# Tuning a nanobody against a DUF4219 domain-containing protein

Target, a DUF4219 domain-containing protein from Pentapetalae: MSEDKTLTKIPHFDGHYDHWSELMENLLRAKGLWSLVEEGFTEPEVGVETTAAQQRSLEELKMKDHQVKHYLFQAIDRVVFEQILDRRTSKIVWESMKRKFGGNERVKRSLLQTLRRDFEVLIMKNDESIDDYFRRVMTVS

Starting nanobody: EVQLVESGGGVVQPGGSLRLSCVASRIPLADNNVAWYRQTPGNQRDWLATIDPFGLPKYADSVKGRFTVSRDNAKNTVYLQMNSLRPEDTALYYCRDKFGWYWGQGTLVTVSS

Co-folded model of the target and the binder:
Amino acid sequence: MSEDKTLTKIPHFDGHYDHWSELMENLLRAKGLWSLVEEGFTEPEVGVETTAAQQRSLEELKMKDHQVKHYLFQAIDRVVFEQILDRRTSKIVWESMKRKFGGNERVKRSLLQTLRRDFEVLIMKNDESIDDYFRRVMTVS
Amino acid sequence: EVQLVESGGGVVQPGGSLRLSCVASRIPLADNNVAWYRQTPGNQRDWLATIDPFGLPKYADSVKGRFTVSRDNAKNTVYLQMNSLRPEDTALYYCRDKFGWYWGQGTLVTVSS
């Protein structure tokens, strides 16, 4: 158990998407799982005849996809998890995170600096972290 | 004992076409997820195309409309038809089995101006 902790460190999502996504992609590549995110998979339409071999192959893809989702869900807090509405596949989860949290951090900070110049009434609370303050300001805007 | 072998690479002019083959021994490519990748020096392998267990293709945006993946179950072979080739398509092309446990040695494609 303790040996696995040093070999499988899951990068925590702290709001810095570009850095986190590179670390997570590298972890998934090292585990042989990145293809589930990059390529995705589809299920046959309801009522389409399939062979036993095709079904076994699909079940293997589903098992691997659950492993990827396990890593992704361990990497994120409950607040982030609740913002991902469609969780059917790891590719869907990944693309949702990219859409919601991806972007240029420099642009976000520049916008926040502009808003601060316009709003003197927004002050940081005593026990509020920098991340919590930015989260609150972005929600009010 | 388990082998995947890519073939069909070569030198082609821009706008040309090539057909790559991936033949496997001792593992079935039929009814499995099989994918094509390519690699340039100093870079990670880039995903190009996948044919799924049901024979349905998926493509990376960079090759959509130019590349076609297909499979011949009787020959345990997967193909990549490459049309409208560009100099940036120059790379070593690999196939892989369902989860990347087995890769071929690669076949070199050179698109020269």
């Amino acid at each position: 158990m303790s040996e696995d902790k040093t070999l499988t460190k899951i990068p925590h999502f702290d709001g810095h998407y570009d850095h986190w996504s590179e670390l997570m992609e590298n972890l998934l590549r090292a585990k042989g799982l990145w293809s589930l995110v990059e390529e995705g998979f589809t299920e046959p339409e309801v009522g389409v005849e399939t062979t036993a071999a095709q079904q076994r192959s699909l079940e293997e893809l589903k098992m691997k996809d659950h492993q990827v989702k396990h890593y992704l869900f361990q990497a994120i807090d409950r607040v982030v998890f609740e913002q991902i509405l469609d969780r059917r596949t790891s590719k869907i989860v990944w693309e949702s995170m990219k859409r919601k949290f991806g972007g240029n951090e420099r642009v976000k900070r520049s916008l926040l600096q502009t808003l601060r110049r316009d709003f003197e009434v927004l002050i940081m609370k005593n026990d509020e972290s920098i991340d919590d303050y930015f989260r609150r300001v972005m929600t009010v805007s | 004992e388990v082998q995947l072998v890519e073939s069909g690479g070569g030198v082609v002019q821009p706008g040309g076409s090539l057909r790559l083959s991936c033949v496997a021994s001792r593992i079935p490519l039929a009814d499995n997820n099989v994918a094509w990748y390519r690699q340039t020096p100093g870079n990670q392998r880039d995903w190009l195309a996948t044919i799924d267990p049901f024979g349905l293709p998926k493509y990376a945006d960079s090759v959509k409309g130019r590349f076609t993946v297909s499979r011949d179950n009787a020959k345990n072979t997967v193909y990549l038809q490459m049309n409208s080739l560009r100099p940036e398509d120059t790379a070593l092309y690999y196939c892989r089995d369902k989860f990347g446990w087995y890769w071929g040695q690669g076949t070199l494609v050179t698109v020269s101006s």

The site is mostly helical. The starting binder's framework meets target Arg29, Glu38 and Glu39, while its binding loops, CDR1 to CDR3, reach a target loop around Pro44 and a helix spanning Ala53 to Lys64. Residues are numbered sequentially along each chain, not by an antibody scheme.

All structures and outcomes here are computed, not measured. Each step is compared with the template, the best design so far.

## Step 1

What does phenylalanine in place of Lys58, in CDR2, do?

Result: The variant scores far below the template. Binder Lys58 rests against target Phe41, so an aromatic partner looks plausible, yet no reliable binding arrangement emerges. The position may need a polar side chain.

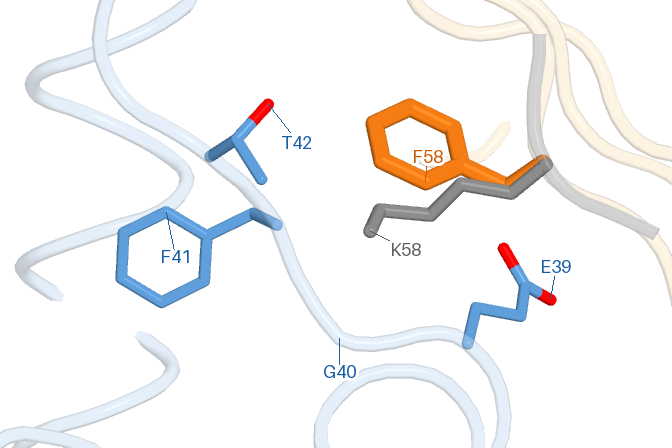
Phenylalanine in place of Lys58, overlaid on the template pose near target Glu39, Phe41 and Thr42, with the old side chain gray, the new orange and target residues blue. Dashes in these pictures mark polar contacts in a single prediction; the discussion ignores those that don't recur across predictions.

## Step 2

How does phenylalanine in place of Pro53, in CDR2, fare?

Result: The calculation favors it, and it joins the template. Proline touches target Ser57 and Leu61 and hydrogen-bonds to Gln54 through its backbone. Phenylalanine instead lies against target Pro44, Thr50 and Gln54, probably burying more surface between loop and helix. Binder Phe54 shifts toward target Thr42 and Glu43, and the backbone of binder Ala30 now bonds to target Gln54.

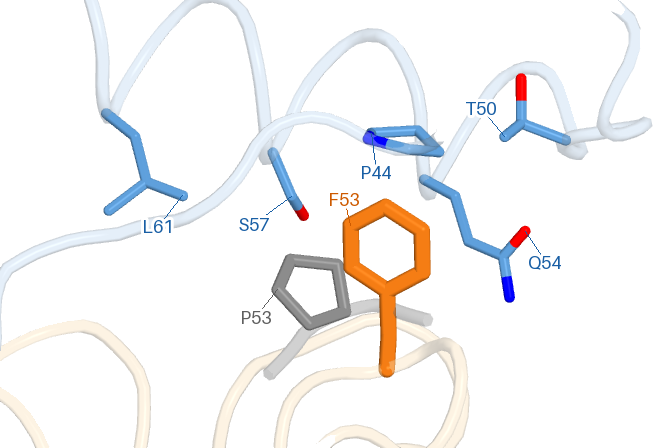
Phenylalanine in place of Pro53, with target Pro44, Thr50, Gln54, Ser57 and Leu61.

## Step 3

What follows from leucine in place of Phe99, in CDR3?

Result: The two designs score about level, and the template stays. Phenylalanine here touches target Leu36 and Leu61, whereas leucine touches Leu61 and Lys64, apparently an even trade.

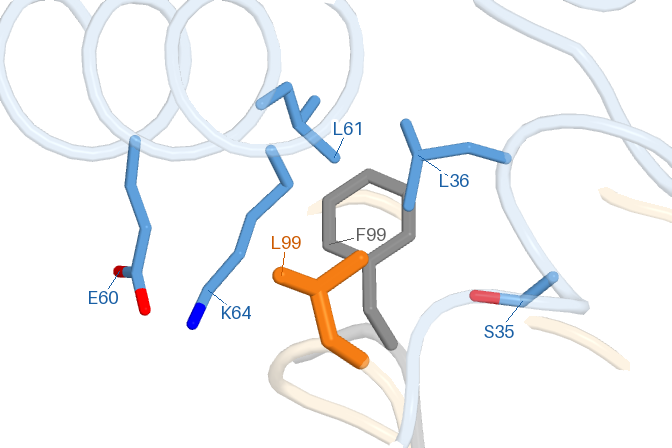
Leucine in place of Phe99, with target Leu36, Leu61 and Lys64.

## Step 4

What about leucine in place of Phe54, in CDR2?

Result: The calculation has no clear preference, so phenylalanine remains. Its ring covers target Thr42, Glu43 and Pro44. Leucine keeps Pro44 and reaches target Val48, but binder Leu56 loses contact with Thr42.

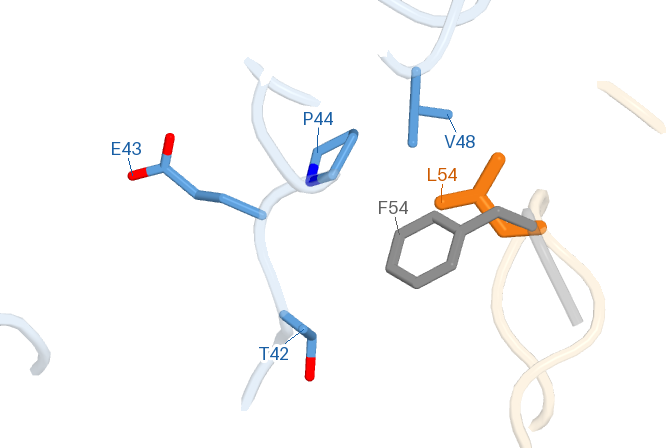
Leucine in place of Phe54, with target Thr42, Glu43, Pro44 and Val48.

## Step 5

How does asparagine in place of Asp31, in CDR1, compare?

Result: It is strongly disfavored. Aspartate sits against target Ala53 and Gln54, its backbone bonded to Ser57, whereas the variant cannot be placed with confidence. The two side chains are similar in shape, which suggests that the negative charge matters, although the contacts do not show why.

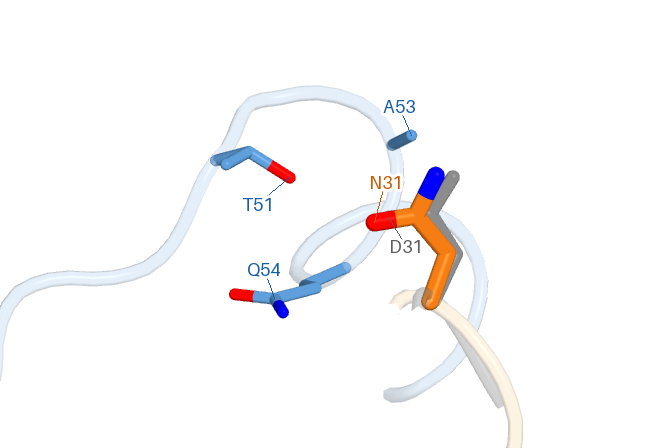
Asparagine in place of Asp31, overlaid on the template pose near target Thr51, Ala53 and Gln54.

## Step 6

What happens with methionine in place of Ala30 and valine in place of Ala35 in CDR1, plus tyrosine in place of Phe53 in CDR2?

Result: The trio scores far below the template, with no dependable model of the complex. In the template, Ala30 bonds to target Gln54, Ala35 grazes target Glu39, and Phe53 spans the target's loop and helix. Each substitution adds bulk, so crowding is possible, but none can be blamed individually.

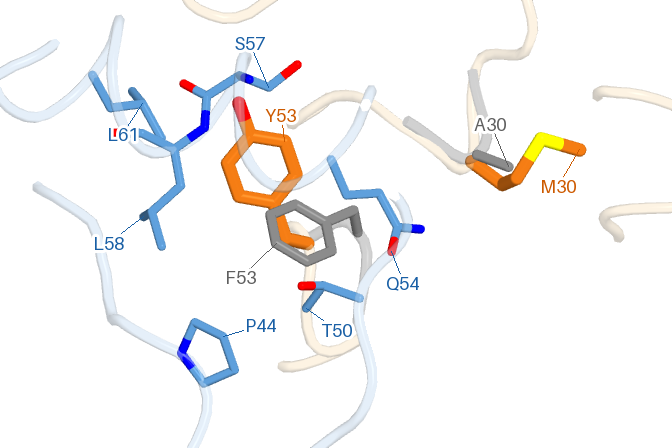
Tyrosine in place of Phe53 and methionine in place of Ala30, overlaid on the template pose near target Pro44, Thr50 and Gln54.

## Step 7

How does the binder respond to aspartate in place of Asn33, isoleucine in place of Leu56 and tryptophan in place of Phe99, one in each CDR?

Result: The calculation strongly disfavors the set. The original residues lie, respectively, at the edge of target Leu61, against Thr42, and against Leu36 and Leu61. The variant's placement is too uncertain to reveal a cause.

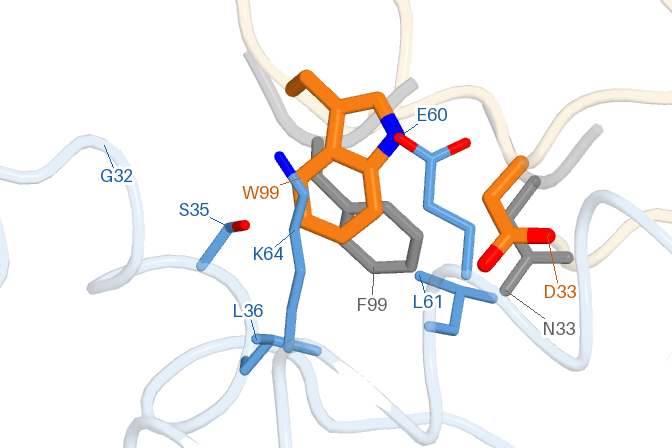
Tryptophan in place of Phe99 and aspartate in place of Asn33, with target Leu36, Glu60 and Leu61.

## Step 8

What does arginine in place of Ala35, in CDR1, do?

Result: It scores far below the template. Alanine only brushes target Glu39, and arginine could in principle form a salt bridge there, but no convincing complex is predicted. There may be room only for a small residue, which would also fit step 6.

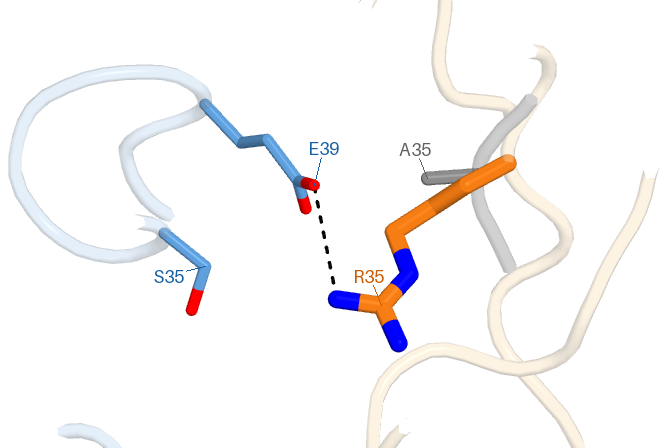
Arginine in place of Ala35, with target Ser35 and Glu39.

## Step 9

What comes of asparagine in place of Asp31 in CDR1, with tyrosine in place of Arg96 and valine in place of Phe99 in CDR3?

Result: The combination is heavily disfavored and has no reliable docked structure. It removes the arginine that forms a salt bridge with target Glu39 and shrinks the side chain beside target Leu36 and Leu61. Asn31 alone causes a large drop, so the cost of the other two is unknown.

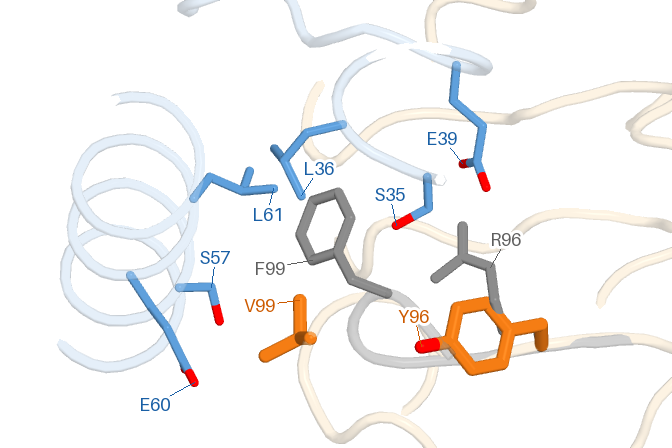
Valine in place of Phe99 and tyrosine in place of Arg96, overlaid on the template pose near target Leu36, Glu39 and Leu61.

## Step 10

How does CDR2 fare with leucine in place of Phe54, arginine in place of Leu56 and asparagine in place of Lys58?

Result: This design scores above the template and replaces it. Binder Leu54 meets target Pro44 and Val48, as in step 4. Arg56 keeps its predecessor's contact with target Thr42 and adds hydrogen bonds to the backbone of Thr42 and Glu43. Asn58 trades lysine's bond to Thr42 for one to the backbone of target Glu39. Since Leu54 alone is neutral, the gain plausibly involves these new backbone bonds.

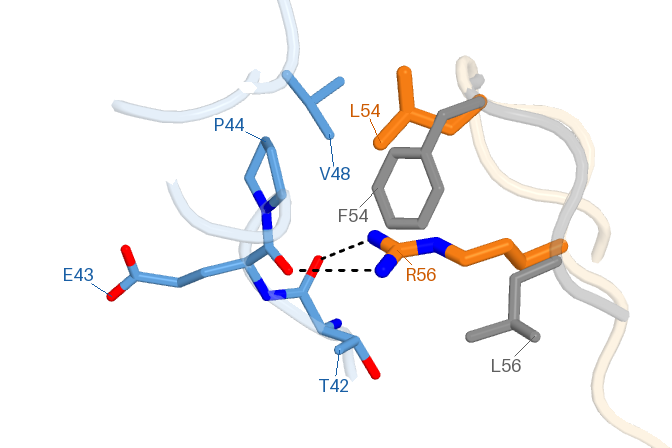
Leucine in place of Phe54 and arginine in place of Leu56, with target Thr42, Glu43, Pro44 and Val48.

## Step 11

What if the binder carries asparagine in place of Asp31, phenylalanine in place of Leu54 and serine in place of Phe99?

Result: It scores far below the template. Asn31 keeps the backbone bond to target Ser57 but loses Gln54, and Ser99 gives up target Leu61. Phe54 adds target Thr50, while neighboring Phe53 loses target Pro44. Lost charge and lost nonpolar packing may both contribute.

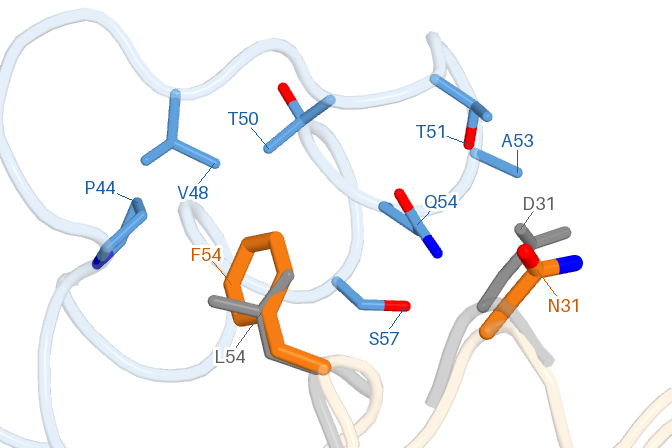
Asparagine in place of Asp31 and phenylalanine in place of Leu54, with target Pro44, Val48, Ala53 and Gln54.

## Step 12

How do threonine in place of Asp31, methionine in place of Leu54 and glutamine in place of Trp101, across the three CDRs, compare?

Result: The calculation disfavors them. Thr31 preserves aspartate's contacts without its charge, Met54 loses target Val48, and Gln101 drops tryptophan's light touch on target Glu60 and Lys64. Binder Asn32 also loses its bond to target Ser57. These effects cannot be separated.

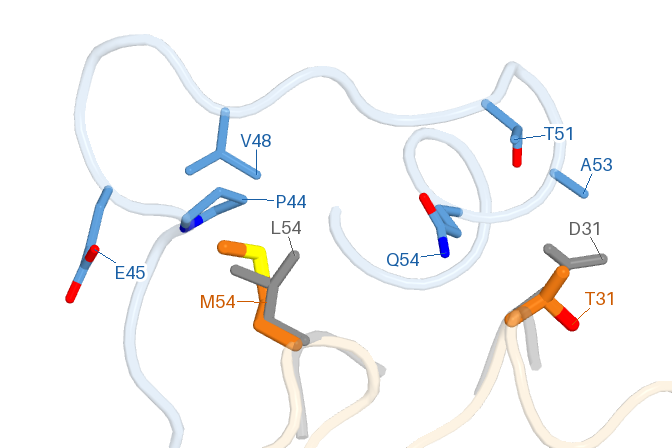
Threonine in place of Asp31 and methionine in place of Leu54, with target Pro44, Val48, Ala53 and Gln54.

## Step 13

What does leucine in place of Phe99 do in the current template?

Result: It again scores about level and is not kept. Phenylalanine now touches only target Leu61, and leucine adds Lys64 without evident benefit.

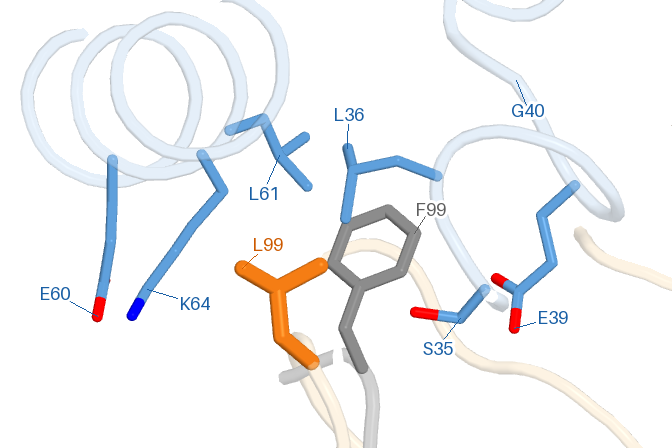
Leucine in place of Phe99, with target Glu60, Leu61 and Lys64.

## Step 14

What happens with tyrosine in place of Asn32 in CDR1, plus serine in place of Lys98 and leucine in place of Phe99 in CDR3?

Result: The set is favored by the calculation and becomes the template. Tyr32 leans on target Ser57, where asparagine makes a hydrogen bond. Lys98 has no steady partner by this stage, whereas Ser98 hydrogen-bonds to target Glu39. Leu99 extends beyond target Leu61 to Ser57, Glu60 and Lys64. Binder Ala35 also settles against Glu39, and the backbone of binder Trp47 bonds to target Glu38. Leu99 alone is neutral, so the gain likely needs at least one of its companions.

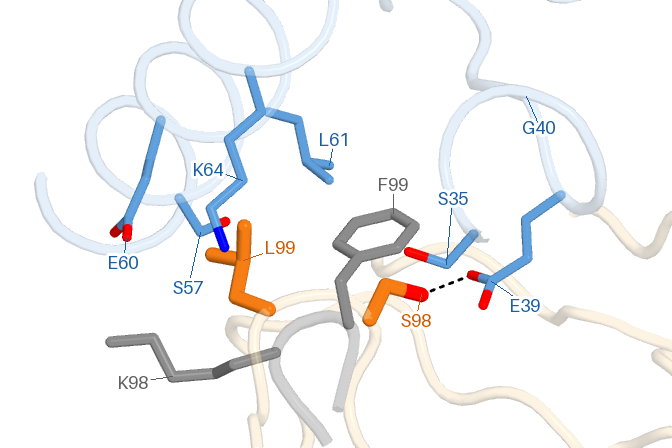
Leucine in place of Phe99 and serine in place of Lys98, with target Glu39, Ser57, Glu60, Leu61 and Lys64.

## Step 15

How does CDR2 fare with isoleucine in place of both Phe53 and Leu54, and leucine in place of Asn58?

Result: The variant scores far below the template. Phe53 reaches target Pro44, Thr50, Gln54 and Leu58, but Ile53 keeps only Gln54. Ile54 retains leucine's contacts. The side chain of binder Leu58 cannot hydrogen-bond to target Glu39, which also loses its salt bridge with binder Arg96. The contacts thus suggest positions 53 and 58 as the cause.

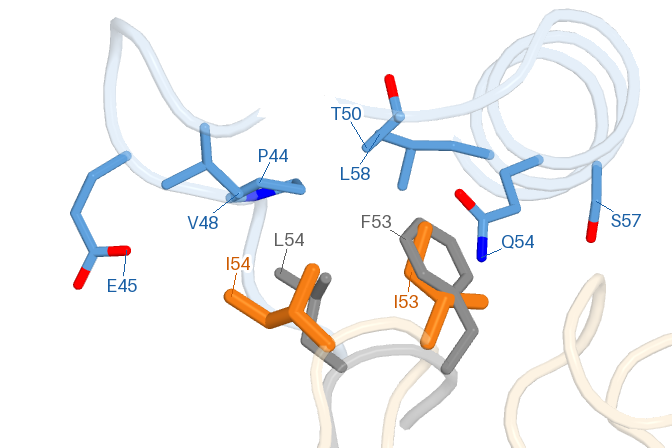
Isoleucine in place of Phe53 and Leu54, with target Pro44, Val48, Thr50, Gln54 and Leu58.

## Step 16

What follows from methionine in place of Tyr32 in CDR1, with alanine in place of Phe53 and glycine in place of Asn58 in CDR2?

Result: The calculation strongly disfavors this design and finds no trustworthy binding arrangement. The substitutions remove the ring on target Ser57, the ring between loop and helix, and the amide bonded to target Glu39. Any of these losses could matter.

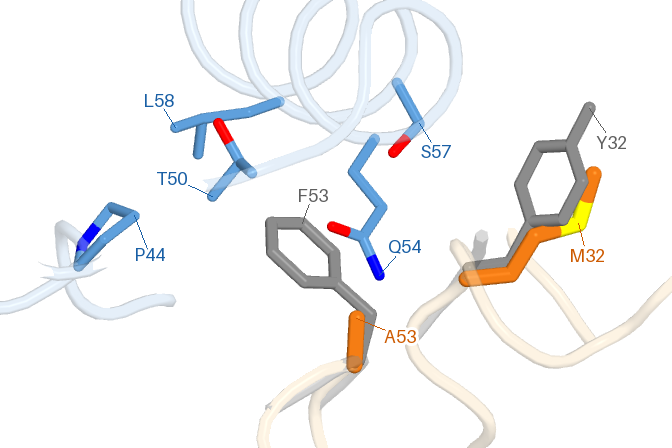
Alanine in place of Phe53 and methionine in place of Tyr32, overlaid on the template pose near target Pro44, Gln54 and Ser57.

## What this target wants from a binder

The best design comes from step 14 and carries the substitutions of steps 2, 10 and 14. It scores far above the start, with a confidently predicted interface.

Final nanobody: EVQLVESGGGVVQPGGSLRLSCVASRIPLADYNVAWYRQTPGNQRDWLATIDFLGRPNYADSVKGRFTVSRDNAKNTVYLQMNSLRPEDTALYYCRDSLGWYWGQGTLVTVSS

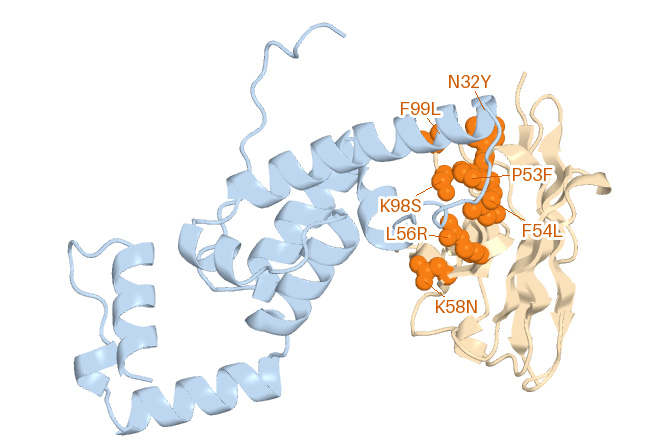
The final complex, with the target pale blue, the binder pale orange and side chains that differ from the start as orange spheres.

The predictions favor a polar network around target Glu39: a salt bridge from binder Arg96 and hydrogen bonds from binder Tyr37, Thr50, Asn58 and Ser98, with a small Ala35 alongside. Binder Arg56 extends the hydrogen bonding along the target loop's backbone.

They also favor nonpolar packing, with binder Phe53 bridging loop and helix, and leucine or phenylalanine at binder positions 54 and 99, facing target Pro44 and Leu61 respectively. Binder Asp31 and Tyr32 line the helix near target Ser57. Tyr32, Arg56, Asn58 and Ser98 are supported only as parts of combinations.

The clearest things to avoid in the binder, each disfavored alone, are asparagine at 31, arginine at 35 and phenylalanine at 58. Combined substitutions also argue, less directly, against shrinking Phe53 or removing the hydrogen-bonding side chain at 58.